# Designing a helical minibinder for Rho termination protein

An arginine sits on a loop of Rho termination protein, right beside a phenylalanine, offering a binder both a positive charge and a long side chain to pack against. Here substitutions are tried in an 85-residue minibinder facing this site, each design building on the best so far, the current lead. All structures, and all verdicts on whether binding rises, falls or holds, come from computation rather than experiment.

Target sequence: MYKVTTRFIDAGDDRRLYEVGDMYPRQGLTPSQERIKQLAGDNRFGKVYIELDEDLNEWTVKELKDLADRRGLEGYSGLKKAELVELLSDVK

Starting binder: QSLAEQIAEKYKEDLKAEVENIKSDKDFDNFMIELEDEGYMNLVEIAEKYGITEEEKIYKFIEDVLKYQKKYAKKAYKEKKKKLQ

Target residues are marked as Rho's; all others belong to the binder, whose second helix makes most of the contacts.

## The strand at Rho's Ile9

The first design puts isoleucine in place of Leu15, which has no steady target contact, and aspartate in place of Tyr40, which packs on Rho's Ile9 and Arg15. It ranks better and becomes the current lead. Asp40 keeps a backbone hydrogen bond to Rho's Ile9 and forms a salt bridge with Rho's Arg15. That charge pairing may help, although Glu36 loses its own bridge to the same arginine.

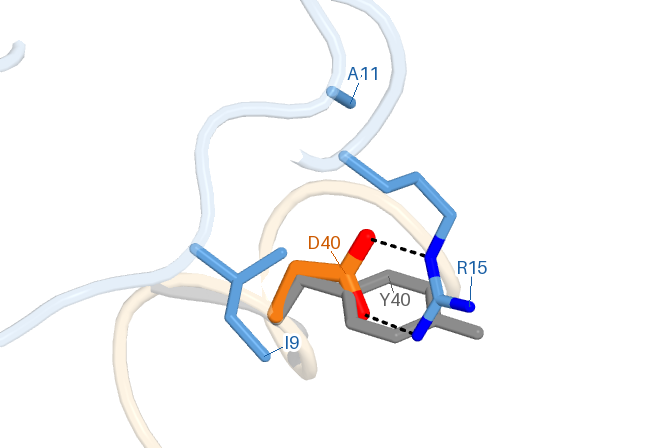
Aspartate in place of Tyr40 near Rho's Ile9, Ala11 and Arg15, with the old side chain gray, the new one orange and target residues blue. The close-ups each come from a single predicted structure, whose polar contacts are dashed; the description keeps to bonds found in a majority of the models.

Next comes tryptophan in place of Asp40, with phenylalanine in place of Asn42, which rests on Rho's Phe45. The modelled interface improves, and both are carried forward. Trp40 packs on Rho's Ile9 and Arg15, Phe42 on Rho's Phe45 and Lys47, and Glu36 regains its bridge. The rings probably bury more surface, though their contributions cannot be separated.

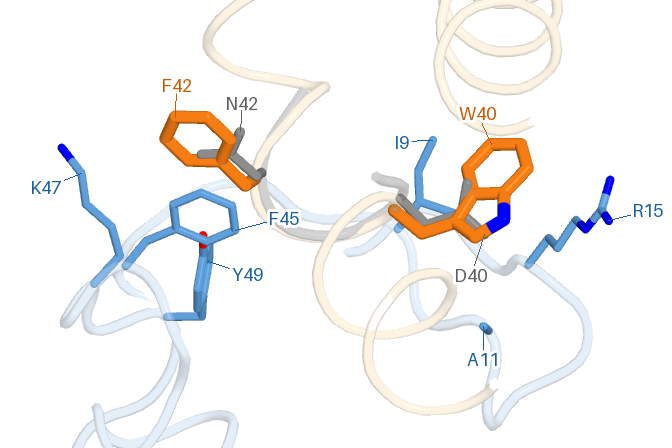
Tryptophan in place of Asp40 and phenylalanine in place of Asn42, with Rho's Ile9, Arg15, Phe45 and Lys47.

## The loop at Rho's Arg44

Glu38 hydrogen-bonds to Rho's Gln38 and holds Rho's Arg44 by both backbone and charge. Isoleucine takes its place, with glutamate in place of Tyr11, which grazes Rho's Phe45, and arginine in place of Val44, which packs on Rho's Arg7, Phe8 and Ile9. The design ranks far worse. Glu11 bridges to Rho's Arg44, but Ile38 can only pack, and the binder's new arginine meets Rho's Arg7. Lost polar bonds and repulsion are both plausible causes.

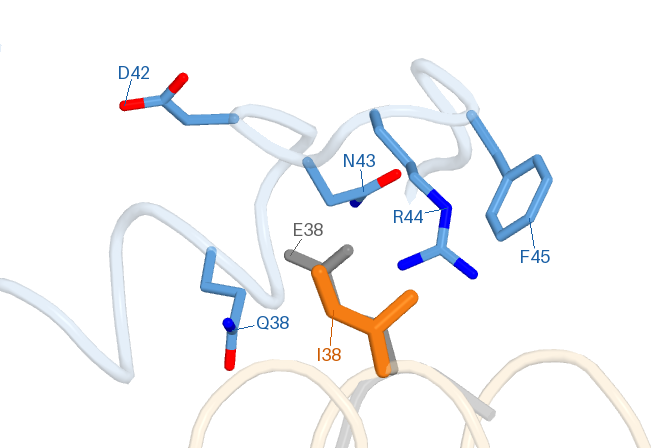
Isoleucine in place of Glu38, with Rho's Gln38, Asn43, Arg44 and Phe45.

Another design has arginine in place of Glu38 and aspartate in place of Leu35, which brushes Rho's Arg44. It is a much poorer predicted binder. Asp35 finds no steady partner, and Arg38 merely packs on Rho's Arg44, suggesting that this positive loop prefers an acid at 38.

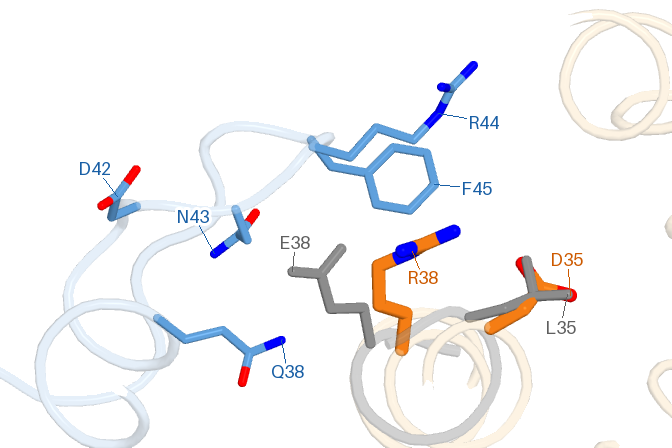
Arginine in place of Glu38 and aspartate in place of Leu35, near Rho's Gln38 and Arg44.

Asparagine in place of Glu38 is paired with tyrosine in place of Phe42, which lies across Rho's Phe45 and Lys47. The predicted effect is negative. Both new residues touch only Rho's Phe45; asparagine, shorter and neutral, probably cannot reproduce the glutamate's bonds.

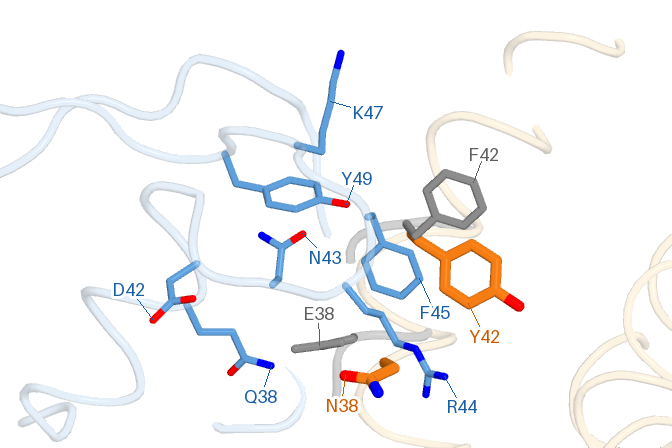
Asparagine in place of Glu38 and tyrosine in place of Phe42, with Rho's Arg44, Phe45 and Lys47.

## Rho's helix and the surrounding contacts

The next design has lysine in place of Asn30 and phenylalanine in place of Gln69, neither previously in steady contact, plus aspartate in place of Glu34, which packs on Rho's Arg44. It is superior by the score and becomes the current lead. Lys30 bridges to Rho's Glu34, while Asp34 hydrogen-bonds to Rho's Gln38 and, through a backbone contact, Rho's Arg44. Phe69 only skims Rho's Phe45. The new polar links may outweigh Asp34's closeness to the negative charge of Rho's Glu34.

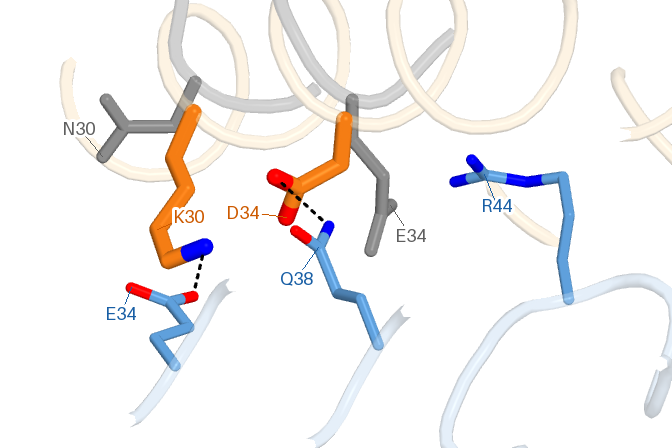
Aspartate in place of Glu34 and lysine in place of Asn30, with Rho's Glu34, Gln38 and Arg44.

Tyrosine in place of the bridging Lys30 comes with phenylalanine in place of Trp40, which now covers Rho's Ile9, Ala11 and Arg15. The modelled interface deteriorates sharply. Tyr30 makes no steady contact and Phe40 misses Rho's Ala11, so both charge pairing and ring size may matter.

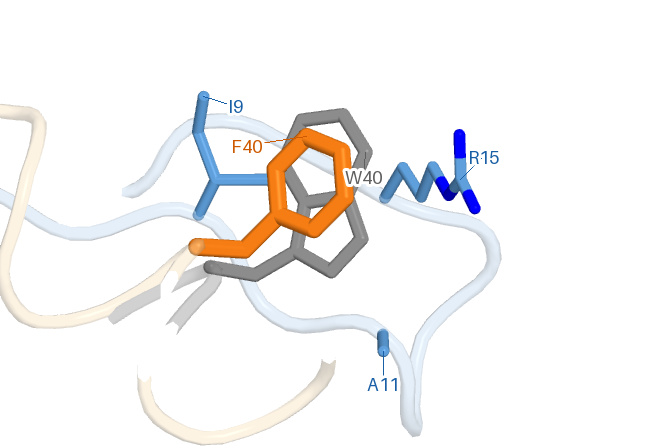
Phenylalanine in place of Trp40, with Rho's Ile9, Ala11 and Arg15.

Glu36 and Glu63 both bridge to Rho's Arg15. Aspartate goes in place of each, and arginine in place of Phe31, which lightly touches Rho's Arg44. This ranks far worse. Asp36 keeps its bridge, but Asp63 seems too short, and Arg31 brings a probably repulsive charge to Rho's Arg44.

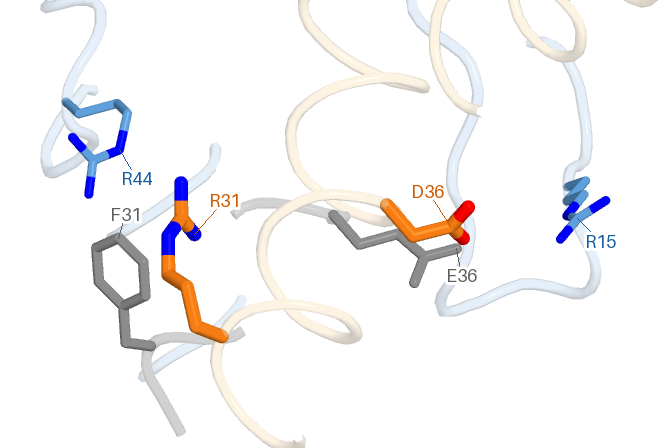
Aspartate in place of Glu36 and arginine in place of Phe31, with Rho's Arg15 and Arg44.

One design combines phenylalanine in place of Tyr11, now packed on Rho's Phe45, serine in place of Leu35, now packed on Rho's Arg44, and arginine in place of Glu48, which bridges to Rho's Arg7. It is inferior by the score. Phe11 preserves the packing and Ser35 trades it for a hydrogen bond. Arg48 turns attraction into repulsion, a likely cost, and Asp34's hydrogen bonds also vanish.

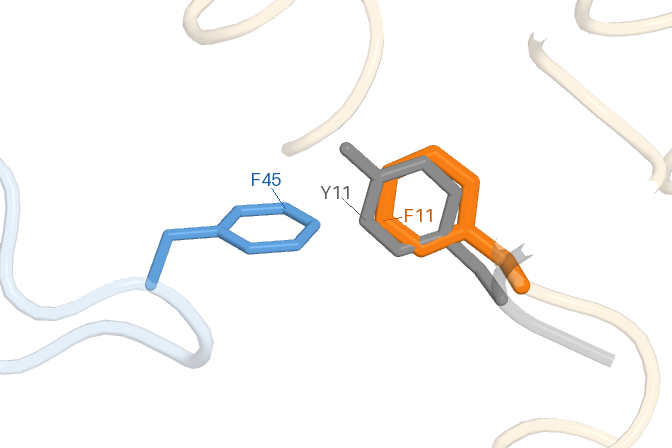
Phenylalanine in place of Tyr11, beside Rho's Phe45.

Two substitutions alter only length: aspartate in place of Glu18, which bridges to Rho's Arg44, and glutamate in place of the hydrogen-bonding Asp34. The result is a poorer predicted binder. Asp18 still bridges, whereas the binder's Glu34 loses both hydrogen bonds and stays near Rho's Glu34, making it the likelier cause.

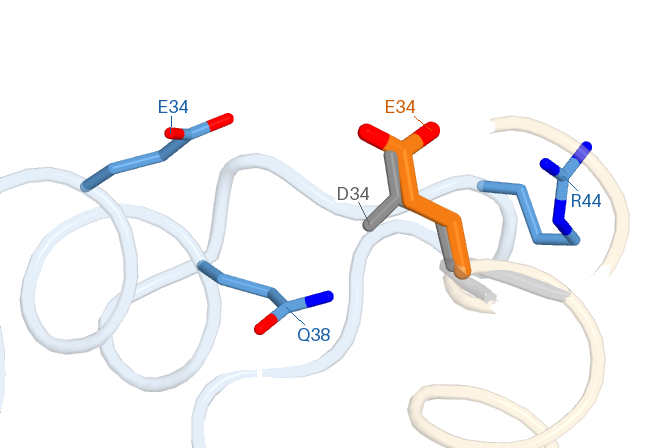
Glutamate in place of Asp34, with Rho's Glu34, Gln38 and Arg44.

## The middle of the binder's second helix

Met41 packs on Rho's Phe8, Leu39 and Tyr49, and Phe42 adds a backbone hydrogen bond with Rho's Tyr49 to its packing. With proline in place of each, the predicted effect is strongly negative. The binder shifts position, and both prolines touch only Rho's Phe45. Lacking an amide hydrogen, proline probably distorts the helix.

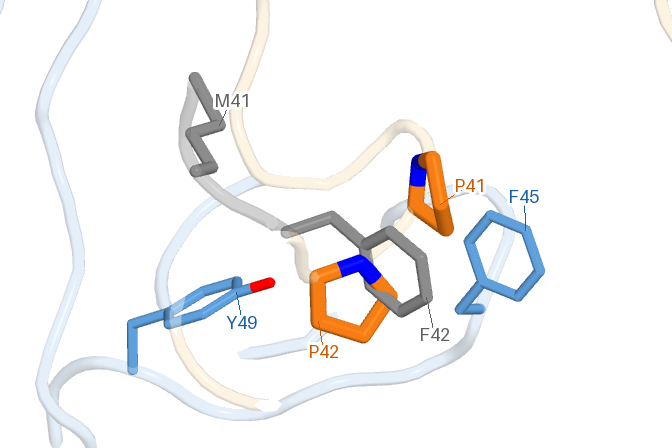
Prolines in place of Met41 and Phe42 near Rho's Phe45 and Tyr49, with the old binder laid onto the new pose.

Glutamine in place of Glu18, leucine in place of Lys30 and asparagine in place of Glu38 alter three residues that bridge to Rho's Arg44 or Glu34. The design ranks far worse. Gln18 and Asn38 still hydrogen-bond to Rho's Arg44, while Leu30 has no steady contact. Neutral bonds apparently cannot replace the charge pairs, even with a new bridge from Asp34.

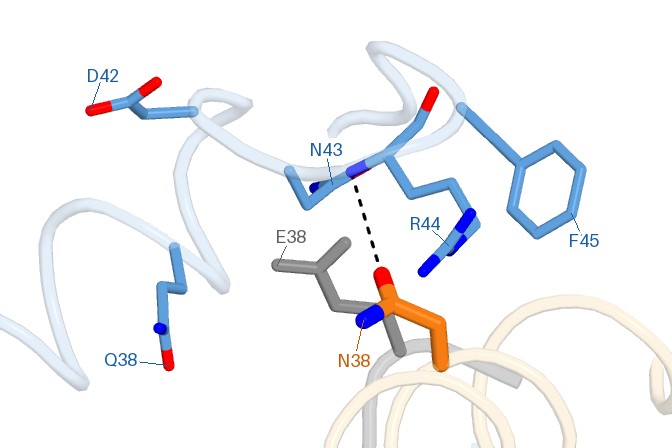
Asparagine in place of Glu38, with Rho's Gln38, Arg44 and Phe45.

The rings lying on Rho's Ile9 and Phe45 change together, with glutamine in place of Trp40 and histidine in place of Phe42. The modelled interface deteriorates greatly. Gln40 hydrogen-bonds to Rho's Arg15 and His42 to Rho's Lys47, but each packs on fewer residues, and the added bonds seem not to compensate.

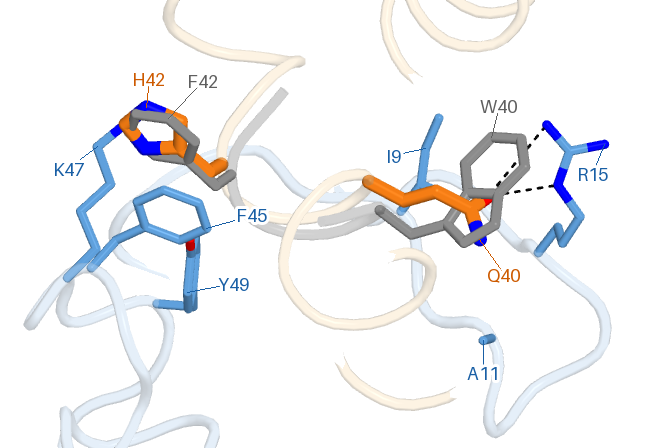
Glutamine in place of Trp40 and histidine in place of Phe42, with Rho's Ile9, Arg15, Phe45 and Lys47.

Alanine in place of Met41, the contact for Rho's Phe8, Leu39 and Tyr49, joins valine in place of Ile46, which has no steady partner, and lysine in place of Tyr59, which lies on Rho's Ile9 and Arg15. The design ranks about the same, so the current lead stays. Ala41 loses Rho's Leu39 but gains a backbone hydrogen bond with Rho's Ile9, and Lys59 keeps the tyrosine's contacts. These positions appear tolerant.

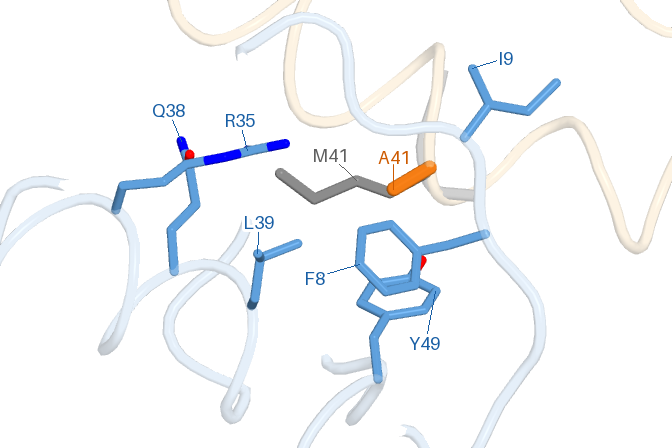
Alanine in place of Met41, with Rho's Phe8, Ile9, Leu39 and Tyr49.

Asparagine in place of Leu35, which packs on Rho's Arg44, accompanies histidine in place of Phe42, which spans Rho's Phe45 and Lys47. This is far inferior by the score. Asn35 hydrogen-bonds to the arginine, His42 touches only Rho's Phe45, and Lys30 loses its bridge. Reduced nonpolar packing may again be responsible.

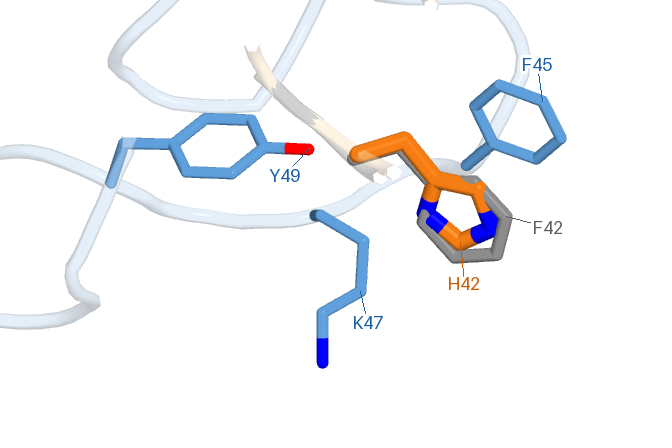
Histidine in place of Phe42, with Rho's Phe45, Lys47 and Tyr49.

Leucine in place of Lys10, which has no steady contact, comes with tyrosine in place of Trp40 and proline in place of Met41, both packed against Rho's strand. The design is a much poorer predicted binder. Tyr40 misses Rho's Ala11 and Pro41 misses Rho's Leu39. Since Ala41 tolerated that second loss, backbone strain or the smaller ring is a likelier explanation.

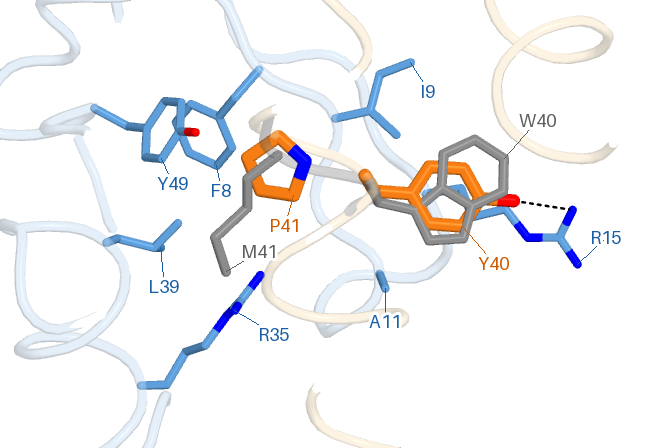
Tyrosine in place of Trp40 and proline in place of Met41, with Rho's Phe8, Ile9, Ala11, Arg15 and Leu39.

Glutamate in place of Asp34, isoleucine in place of Phe42 and arginine in place of Glu48 alter contacts with Rho's Gln38, Phe45 and Arg7, respectively. The predicted effect is negative. Ile42 keeps the phenylalanine's contacts, and the binder's Glu34 trades its bond to Rho's Gln38 for a bridge to Rho's Arg44. Arg48 again faces Rho's Arg7 and Lys30's bridge disappears, so poorer charge matching is a reasonable inference.

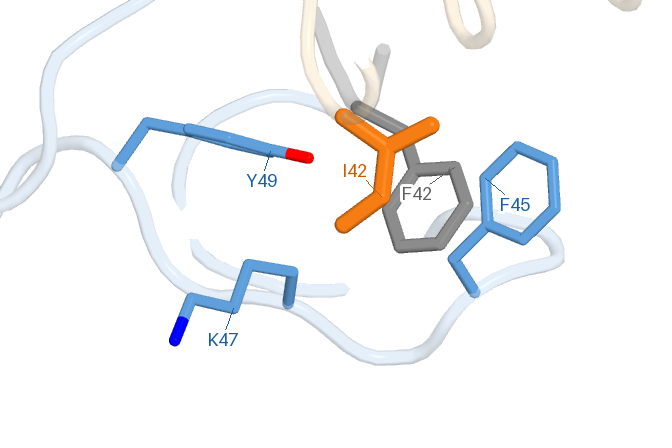
Isoleucine in place of Phe42, with Rho's Phe45, Lys47 and Tyr49.

## What the site asks of a binder

The best design carries Ile15, Lys30, Asp34, Trp40, Phe42 and Phe69. It ranks far better than the start, with a confidently predicted interface.

Its sequence: QSLAEQIAEKYKEDIKAEVENIKSDKDFDKFMIDLEDEGWMFLVEIAEKYGITEEEKIYKFIEDVLKYFKKYAKKAYKEKKKKLQ

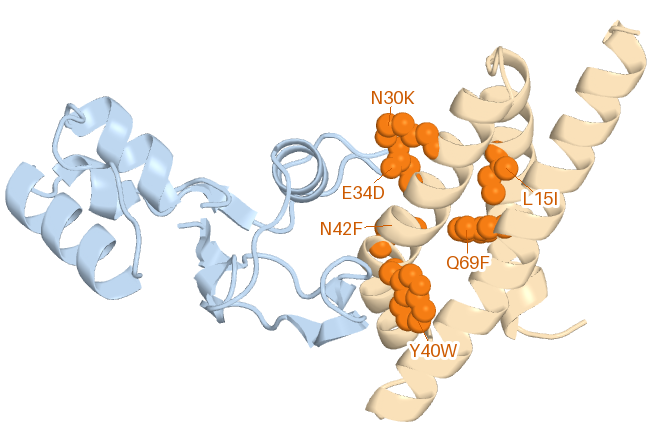
The whole final complex, with the target pale blue, the binder pale orange and side chains that differ from the start as orange spheres.

No substitution was tried alone, so preferences at single positions are inferred. The predictions favor acids facing Rho's positive residues: Glu38 and Glu18 at Rho's Arg44, Glu36 and Glu63 at Rho's Arg15, and Glu48 at Rho's Arg7. Along Rho's helix, they favor Lys30 opposite Rho's Glu34 and the short Asp34 beside Rho's Gln38.

They also favor nonpolar packing, with Trp40 over Rho's Ile9, Ala11 and Arg15, Phe42 on Rho's Phe45 and Lys47, and Leu35 against Rho's Arg44. Positions 41 and 59 appear more flexible. The models argue against proline in the middle of the second helix, positive charges facing Rho's Arg7 or Arg44, and giving up Glu38.